The binder covers a mostly helical surface of a Sel1 repeat family protein from Eubacteriales. Tyrosines, phenylalanines and leucines form a nonpolar patch there, with several charged side chains nearby. The binder is a 65-residue minibinder that meets this surface through its first two helices and the adjoining loops.

Target sequence: MESYYRLQYEILRLIDDGKISEAQQYLWKKVHQQDTDALAIIGFLYFYGVGLKKDEQKGKKILQEAVQKGNVVAADFIKNIE

Starting binder: MKKLSKKELKEIFKEFKKRGITNPRNYYLAFVTLYLTGRASLEDLEEVVDDETEKEVLEKFKKEI

A model of the two together, with the target as the first chain:
Amino acid sequence: MESYYRLQYEILRLIDDGKISEAQQYLWKKVHQQDTDALAIIGFLYFYGVGLKKDEQKGKKILQEAVQKGNVVAADFIKNIE
Amino acid sequence: MKKLSKKELKEIFKEFKKRGITNPRNYYLAFVTLYLTGRASLEDLEEVVDDETEKEVLEKFKKEI
């Protein structure tokens, strides 16, 4: 299974448990470690308002950042919505 | 990017259920990130969902895209 979906699964489990601050801290820690899947997930959380206040423009900007860093999932998403 | 097989898709949703993920919003995001990245067709998603929560969320997703 693609590493993106494993990480996404772990984050969504935390959010489902009501541990939203923990999910955010875990993701940003991963981003500081250069994990582009984590950056893409943050973008999706903003874009669709999952665990965060919905902000499509911020979500898209973060997803585009992940694309610049070589994230394939973010790239495929951006390609399909343009 | 490579489309996922039905087996791979079933494994993803089986893990959601195994871990007790029940929030419809989590299923919605899974559908979004599979469909809009080209990793699953709507037909594939219809074939792998098998409970009422998943089906209801998929129907809502289909209306919004």

All structures and binding outcomes here are in silico predictions, not measurements.

At the start, binder helix 1 lies against target Y9, L12 and R13, while helix 2 reaches target Y5, Q8, F44, Y48 and F77. Each mutant is built on, and compared with, the best design so far, called the reference. Replacements always refer to binder residues.

## Mutant 1: L34Y/R39H

The predicted verdict on L34Y/R39H is that it destabilizes binding. In the reference, L34 on binder helix 2 rests against target Y5, and R39 in the following loop forms salt bridges with target E2 and D76. The mutant cannot be placed reliably, so its contacts are unknown. A shorter, mostly neutral histidine may lose the bridges, or tyrosine may crowd its site. Neither is kept.

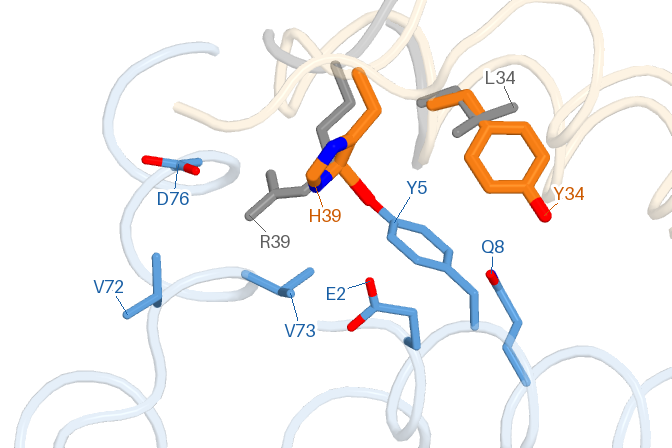
L34Y/R39H near target E2, Y5 and D76, with old side chains in gray, new ones in orange and target residues in blue. Here and below, any dashes link polar atoms that lie close in one sampled model; the discussion ignores those that don't recur across predictions.

## Mutant 2: R19K

With R19K, the binder is predicted to be tighter than the reference. On helix 1, the arginine hydrogen-bonds to target Y9 and lies close to the like-charged target R13. Lysine gives up the bond and stays near that charge, so the local contacts do not explain the gain. A new hydrogen bond from binder R25 to the backbone of target Y48 may contribute. R19K is carried forward.

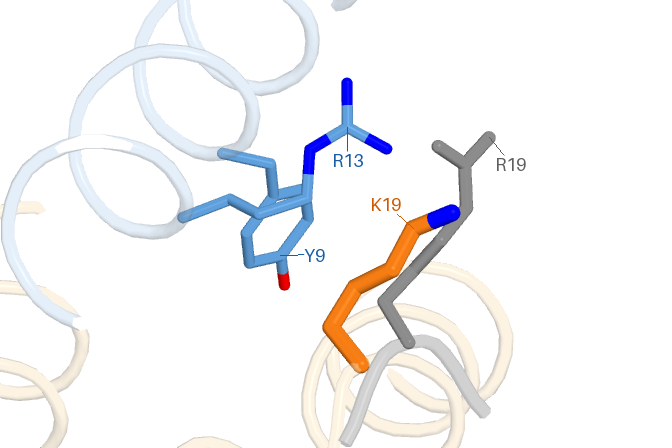
R19K beside target Y9 and R13.

## Mutant 3: K19Y/D51T

For K19Y/D51T, predicted affinity for the target improves. Tyrosine lies against both target Y9 and R13, putting a neutral ring where two positive charges were neighbours. Binder loop position 51 has no lasting contact with the target in either form. The tyrosine is thus the likelier cause, though the two effects are not separated. Both enter the reference.

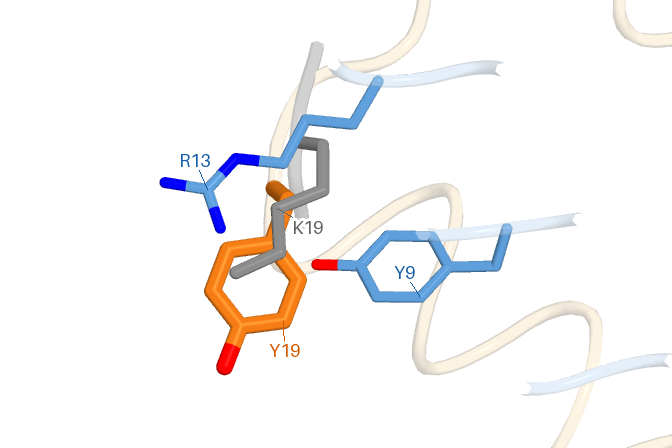
K19Y with target Y9 and R13.

## Mutant 4: I21R/N26T/R39K

Modelling I21R/N26T/R39K suggests far poorer binding, and gives no dependable bound structure. In the reference, binder I21 touches target Y9, L12 and R13, binder N26 hydrogen-bonds to the backbone of target L12, and binder R39 pairs with target E2 and D76. The new arginine could be repelled by target R13, while threonine and lysine may not reproduce the polar contacts. All three are dropped.

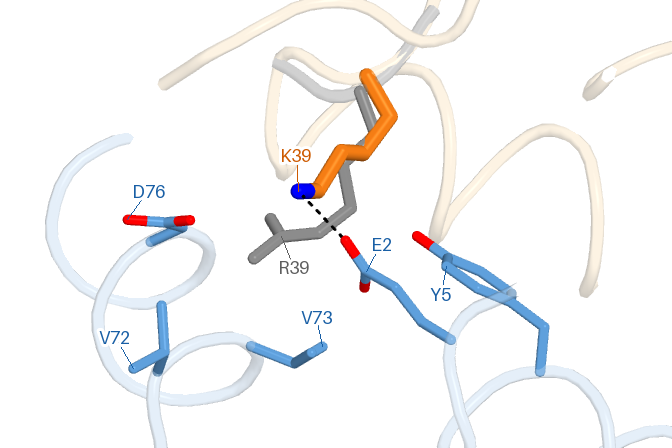
R39K among target E2, Y5, V73 and D76.

## Mutant 5: G20A/R39A

The G20A/R39A mutant is expected to engage the target far less strongly than the reference does. Binder G20, near the end of helix 1, only grazes target D16, whereas binder R39 holds its salt bridges and leans on target Y5 and V73. How the mutant sits is uncertain. Alanine cannot form those bridges, and replacing glycine might also strain the backbone. The reference stands.

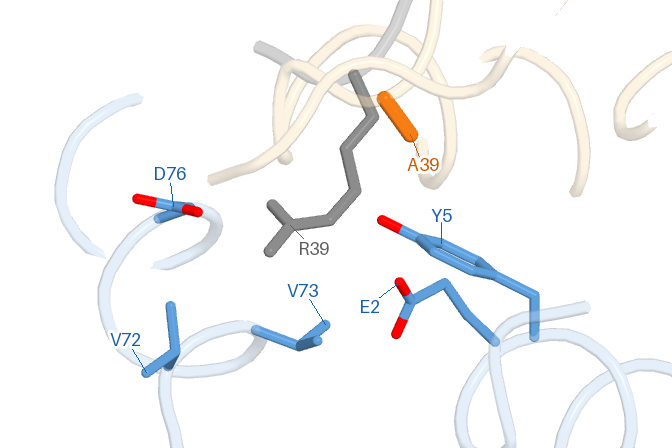
R39A with target E2, Y5, V73 and D76.

## Mutant 6: R25Y/T37N

R25Y/T37N is computed to be strongly destabilizing for binding. Both sites are on binder helix 2, where R25 hydrogen-bonds to the backbone of target G49 and T37 fits against target V73, D76 and F77. No trustworthy complex emerges for the mutant. Tyrosine may lose the backbone bond, and asparagine may be too polar for threonine's partly nonpolar niche. The pair is discarded.

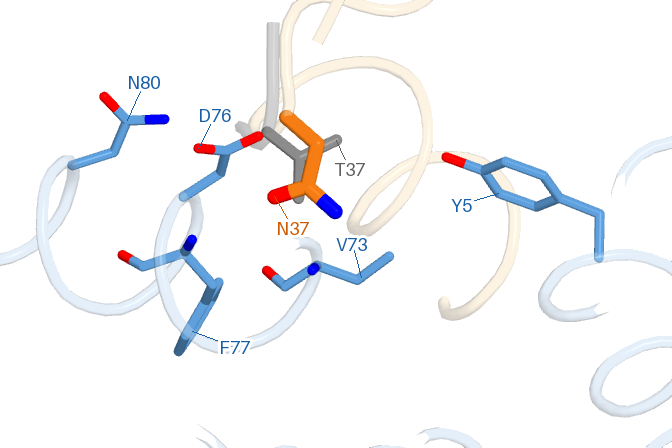
T37N near target Y5, V73, D76 and F77.

## Mutant 7: I21V/V32A/L36H

I21V/V32A/L36H likely makes a tighter binder than the reference, according to the prediction. On helix 2, histidine keeps leucine's contact with target F77 and the backbone hydrogen bond to target N80, and also reaches target I81. Binder A32 still meets target Y48, while binder V21 withdraws from target Y9, L12 and R13 and only brushes target D16. The histidine's added reach is one plausible source of the gain. All three are carried forward.

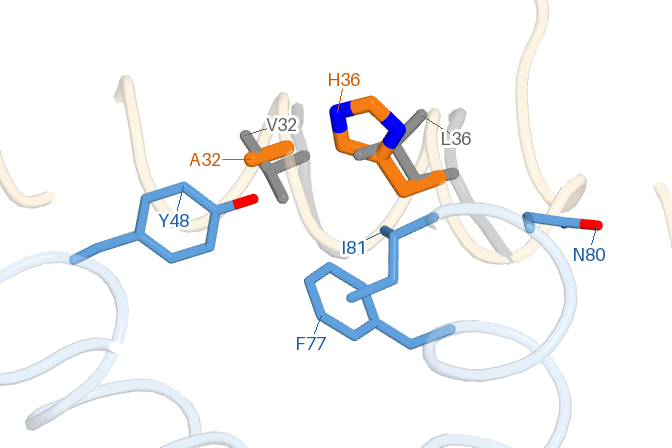
L36H and V32A with target Y48, F77, N80 and I81.

## Mutant 8: N23D/L29F

With N23D/L29F, predicted affinity worsens. Binder loop position 23 keeps its backbone hydrogen bond to target D16 but now brings a negative charge close to that acid. On helix 2, phenylalanine adds target Q8 and L12 to leucine's contacts, yet binder T33 loses its backbone bond to target Y5 and binder T37 leaves target D76. Repulsion, a helix nudged by the ring, or both could be responsible. Neither replacement is kept.

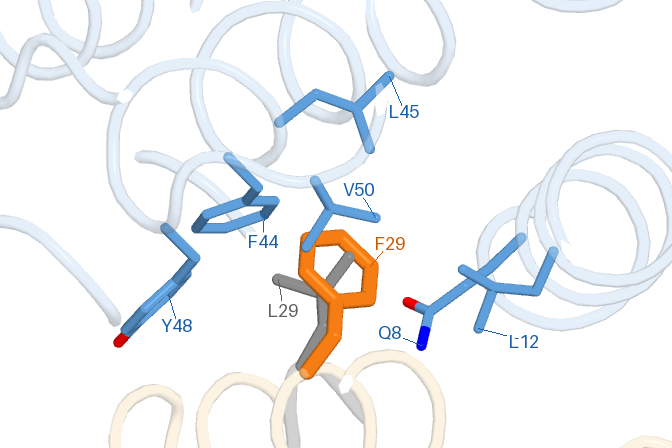
L29F among target Q8, L12, F44, L45, Y48 and V50.

## Mutant 9: R25M/L34I

The calculation for R25M/L34I suggests better binding. In the current reference, binder R25 makes only glancing contact with target G49 and V50, whereas methionine settles against that valine. Further along helix 2, isoleucine touches target Y5 as leucine does. A flexible nonpolar chain may suit target V50 better than a charged one, but the isoleucine could also contribute. This mutant becomes the reference.

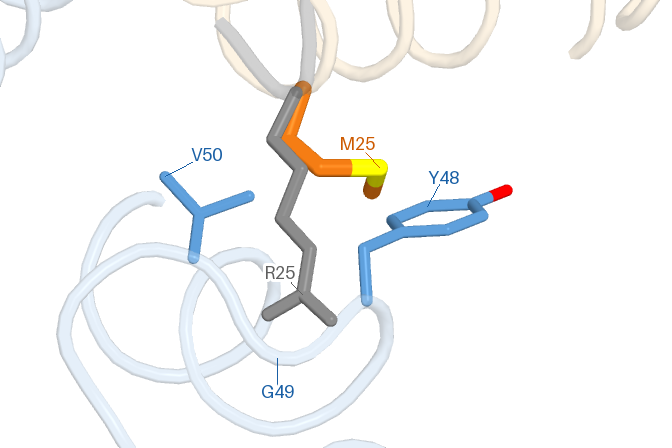
R25M beside target Y48, G49 and V50.

## Mutant 10: L29V

The L29V mutant is predicted to engage the target less strongly than the reference does. From helix 2, leucine reaches a nonpolar cluster made of target L12, F44, L45, Y48 and V50. Valine retains only target Y48 and V50. As the sole replacement it accounts for the loss, probably because it is too short to fill the site. Leucine stays.

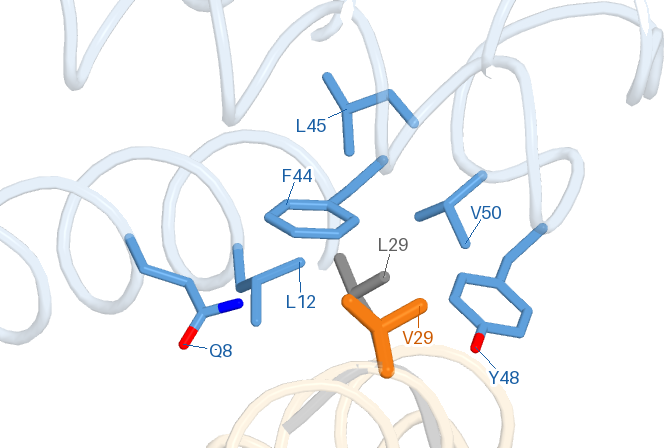
L29V with target L12, F44, L45, Y48 and V50.

## Mutant 11: F16G/R39A

The computed verdict on F16G/R39A is a large destabilization of binding. Binder F16 on helix 1 covers target Y9 and L12, and glycine leaves only a faint contact with the tyrosine. At binder position 39, alanine loses the salt bridge to target D76 and the contact with target M1, and hardly reaches target Y5. Either loss may matter, and glycine may also loosen the helix. Both replacements are dropped.

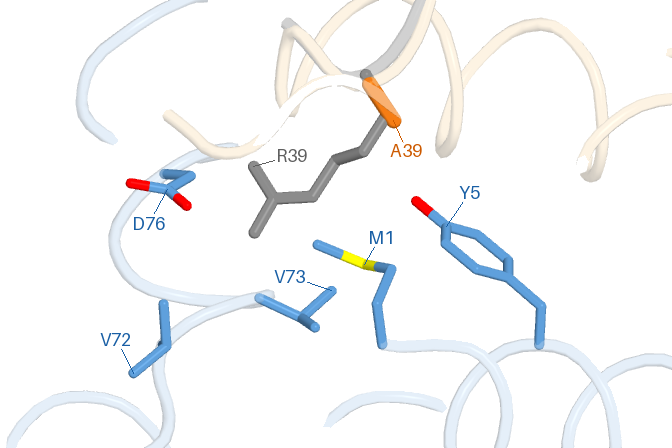
R39A near target M1, Y5 and D76.

## Mutant 12: N26H/L29R

With N26H/L29R, the binder is expected to be far looser than the reference. The pair removes the asparagine that bonds to the backbone of target L12 and the leucine that fills the nonpolar cluster. The new contacts cannot be modelled with confidence. Burying arginine's charge beside target F44 and L45 would probably be costly, and histidine may be too bulky for its site. The reference is unchanged.

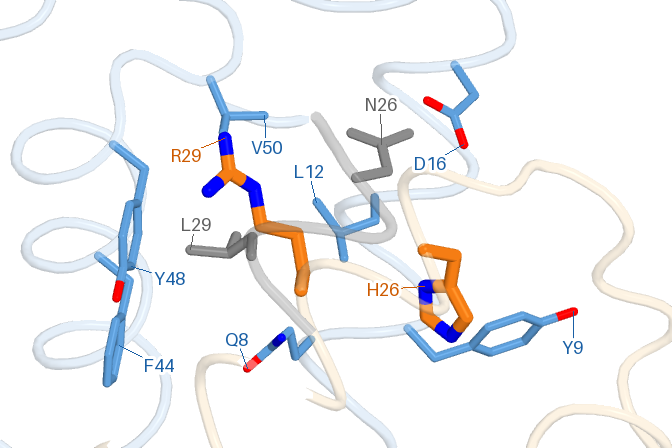
N26H/L29R among target L12, D16, F44, Y48 and V50.

## Mutant 13: Y19L/T22L

For Y19L/T22L, modelled affinity declines. Binder L19 keeps the tyrosine's contacts with target Y9 and R13 and adds target L12, and binder F16 gains target Q8. At the end of helix 1, however, position 22 loses its backbone hydrogen bond to target D16, and binder V21 also parts from that residue. The added packing may not repay the lost polar contact. Neither leucine is kept.

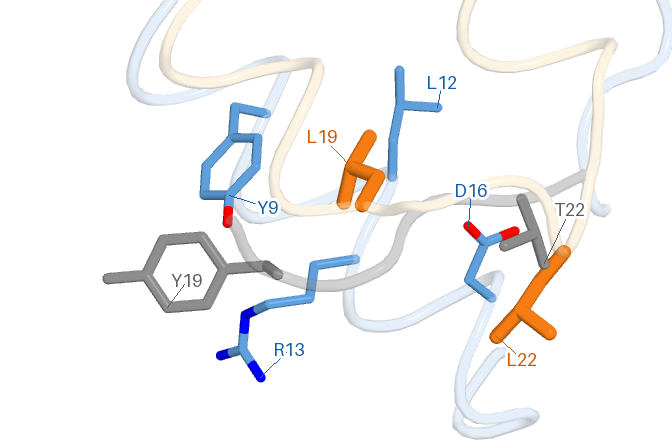
Y19L/T22L beside target Y9, L12, R13 and D16.

## Mutant 14: F16N/N26S

Modelling F16N/N26S points to better binding. On helix 1, asparagine keeps phenylalanine's contact with target Y9 but loses target L12. On helix 2, serine still touches target L12, without the hydrogen bond to its backbone. Binder V21 and M25 also lose touch with target D16 and V50, respectively. These changes are all losses and do not explain the improvement. Both replacements enter the reference.

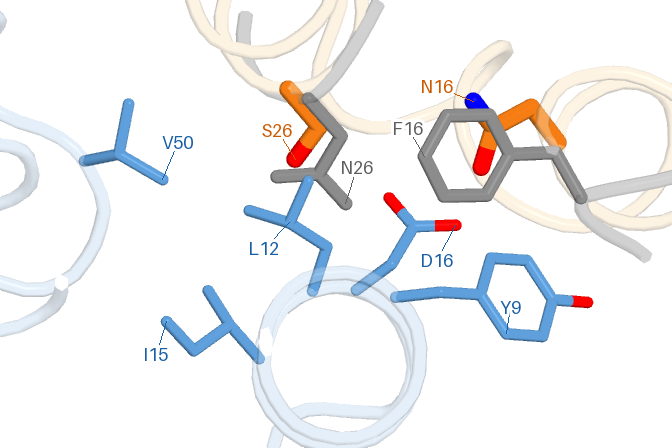
F16N/N26S with target Y9, L12, I15 and D16.

## Mutant 15: R39Y

The R39Y mutant is predicted to engage the target much less strongly than the reference does. Tyrosine hydrogen-bonds to target D76 and touches target M1, but arginine's salt bridges with target E2 and D76 are gone. Binder E8 and I12 also let go of target M1, although some packing appears elsewhere. This replacement stands alone, and it suggests that a neutral hydrogen bond is a poor substitute for arginine at this acidic site. Arginine stays.

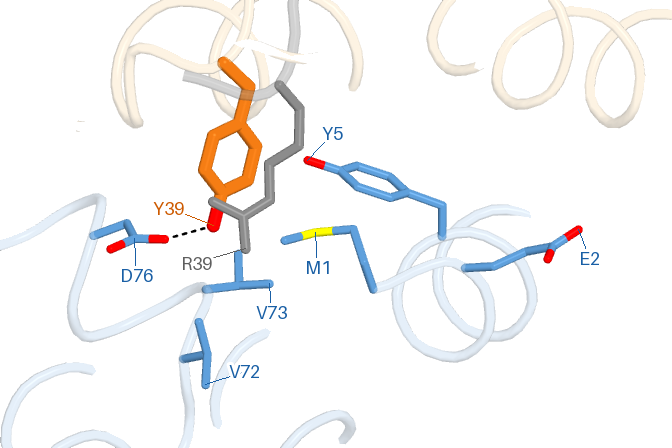
R39Y near target M1, E2, Y5 and D76.

## Mutant 16: T22K/L29F

T22K/L29F is predicted to be strongly destabilizing for binding. Binder T22 hydrogen-bonds to target D16, and lysine makes such a bond only through its backbone. Phenylalanine adds contact with target L12, but binder T33 again loses its backbone bond to target Y5, and binder E8 loses its hold on target M1. The bond to target Y5 disappears in both mutants carrying L29F, which hints that the ring displaces helix 2, though neither tests it alone. The pair is discarded.

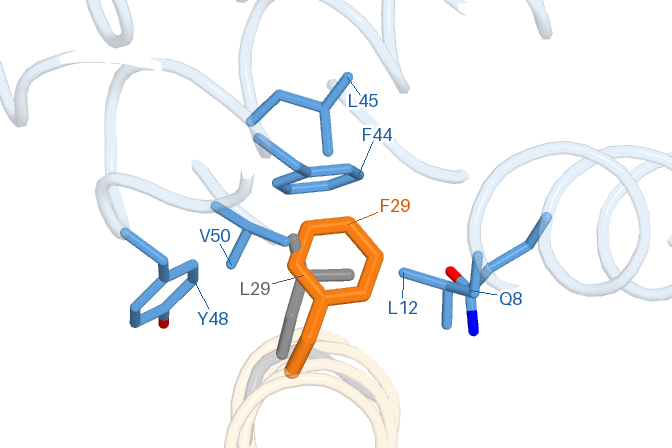
L29F with target Q8, L12, F44, L45, Y48 and V50.

## The best design

Mutant 14 is the best overall and is predicted to bind far better than the start, with a confidently modelled interface. Relative to the starting binder, it carries F16N/R19Y/I21V/R25M/N26S/V32A/L34I/L36H/D51T.

Final binder: MKKLSKKELKEIFKENKKYGVTNPMSYYLAFATIYHTGRASLEDLEEVVDTETEKEVLEKFKKEI

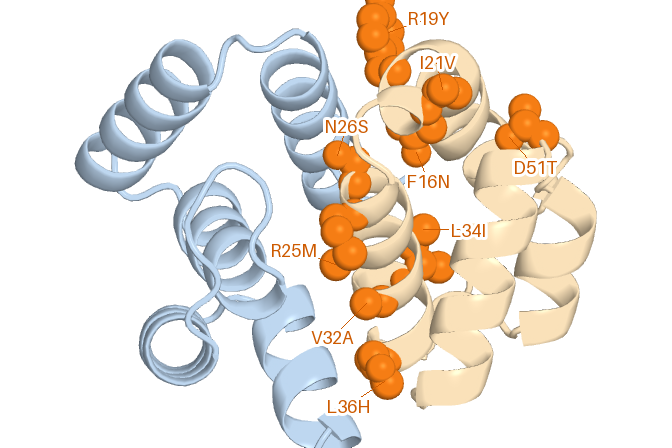
The final complex, with the target in pale blue, the binder in pale orange and side chains that differ from the start as orange spheres.

## What the target wants

The predictions favor leucine at binder position 29, seated among target F44, L45, Y48 and V50, and arginine at position 39, paired with target E2 and D76. Single replacements support both choices, and every mutant that alters either one fares worse. Between them, binder T33 and T37 hydrogen-bond to target Q8 and Y5, although neither threonine is tested alone.

Near target R13, the predictions favor tyrosine at binder position 19 over a positive side chain, with binder T22 and N23 holding target D16 through hydrogen bonds. They also favor a design with histidine at position 36 against target F77 and I81, nonpolar residues at 25 and 34, and smaller side chains at 16, 21, 26 and 32. These preferences come from combined replacements and are individually less certain.

The choices to avoid, on these predictions, are a shorter, bulkier or charged residue at binder position 29, the loss of arginine at 39, and probably an acid beside target D16. Extra packing is not favored when it costs the backbone hydrogen bonds to target Y5 or D16.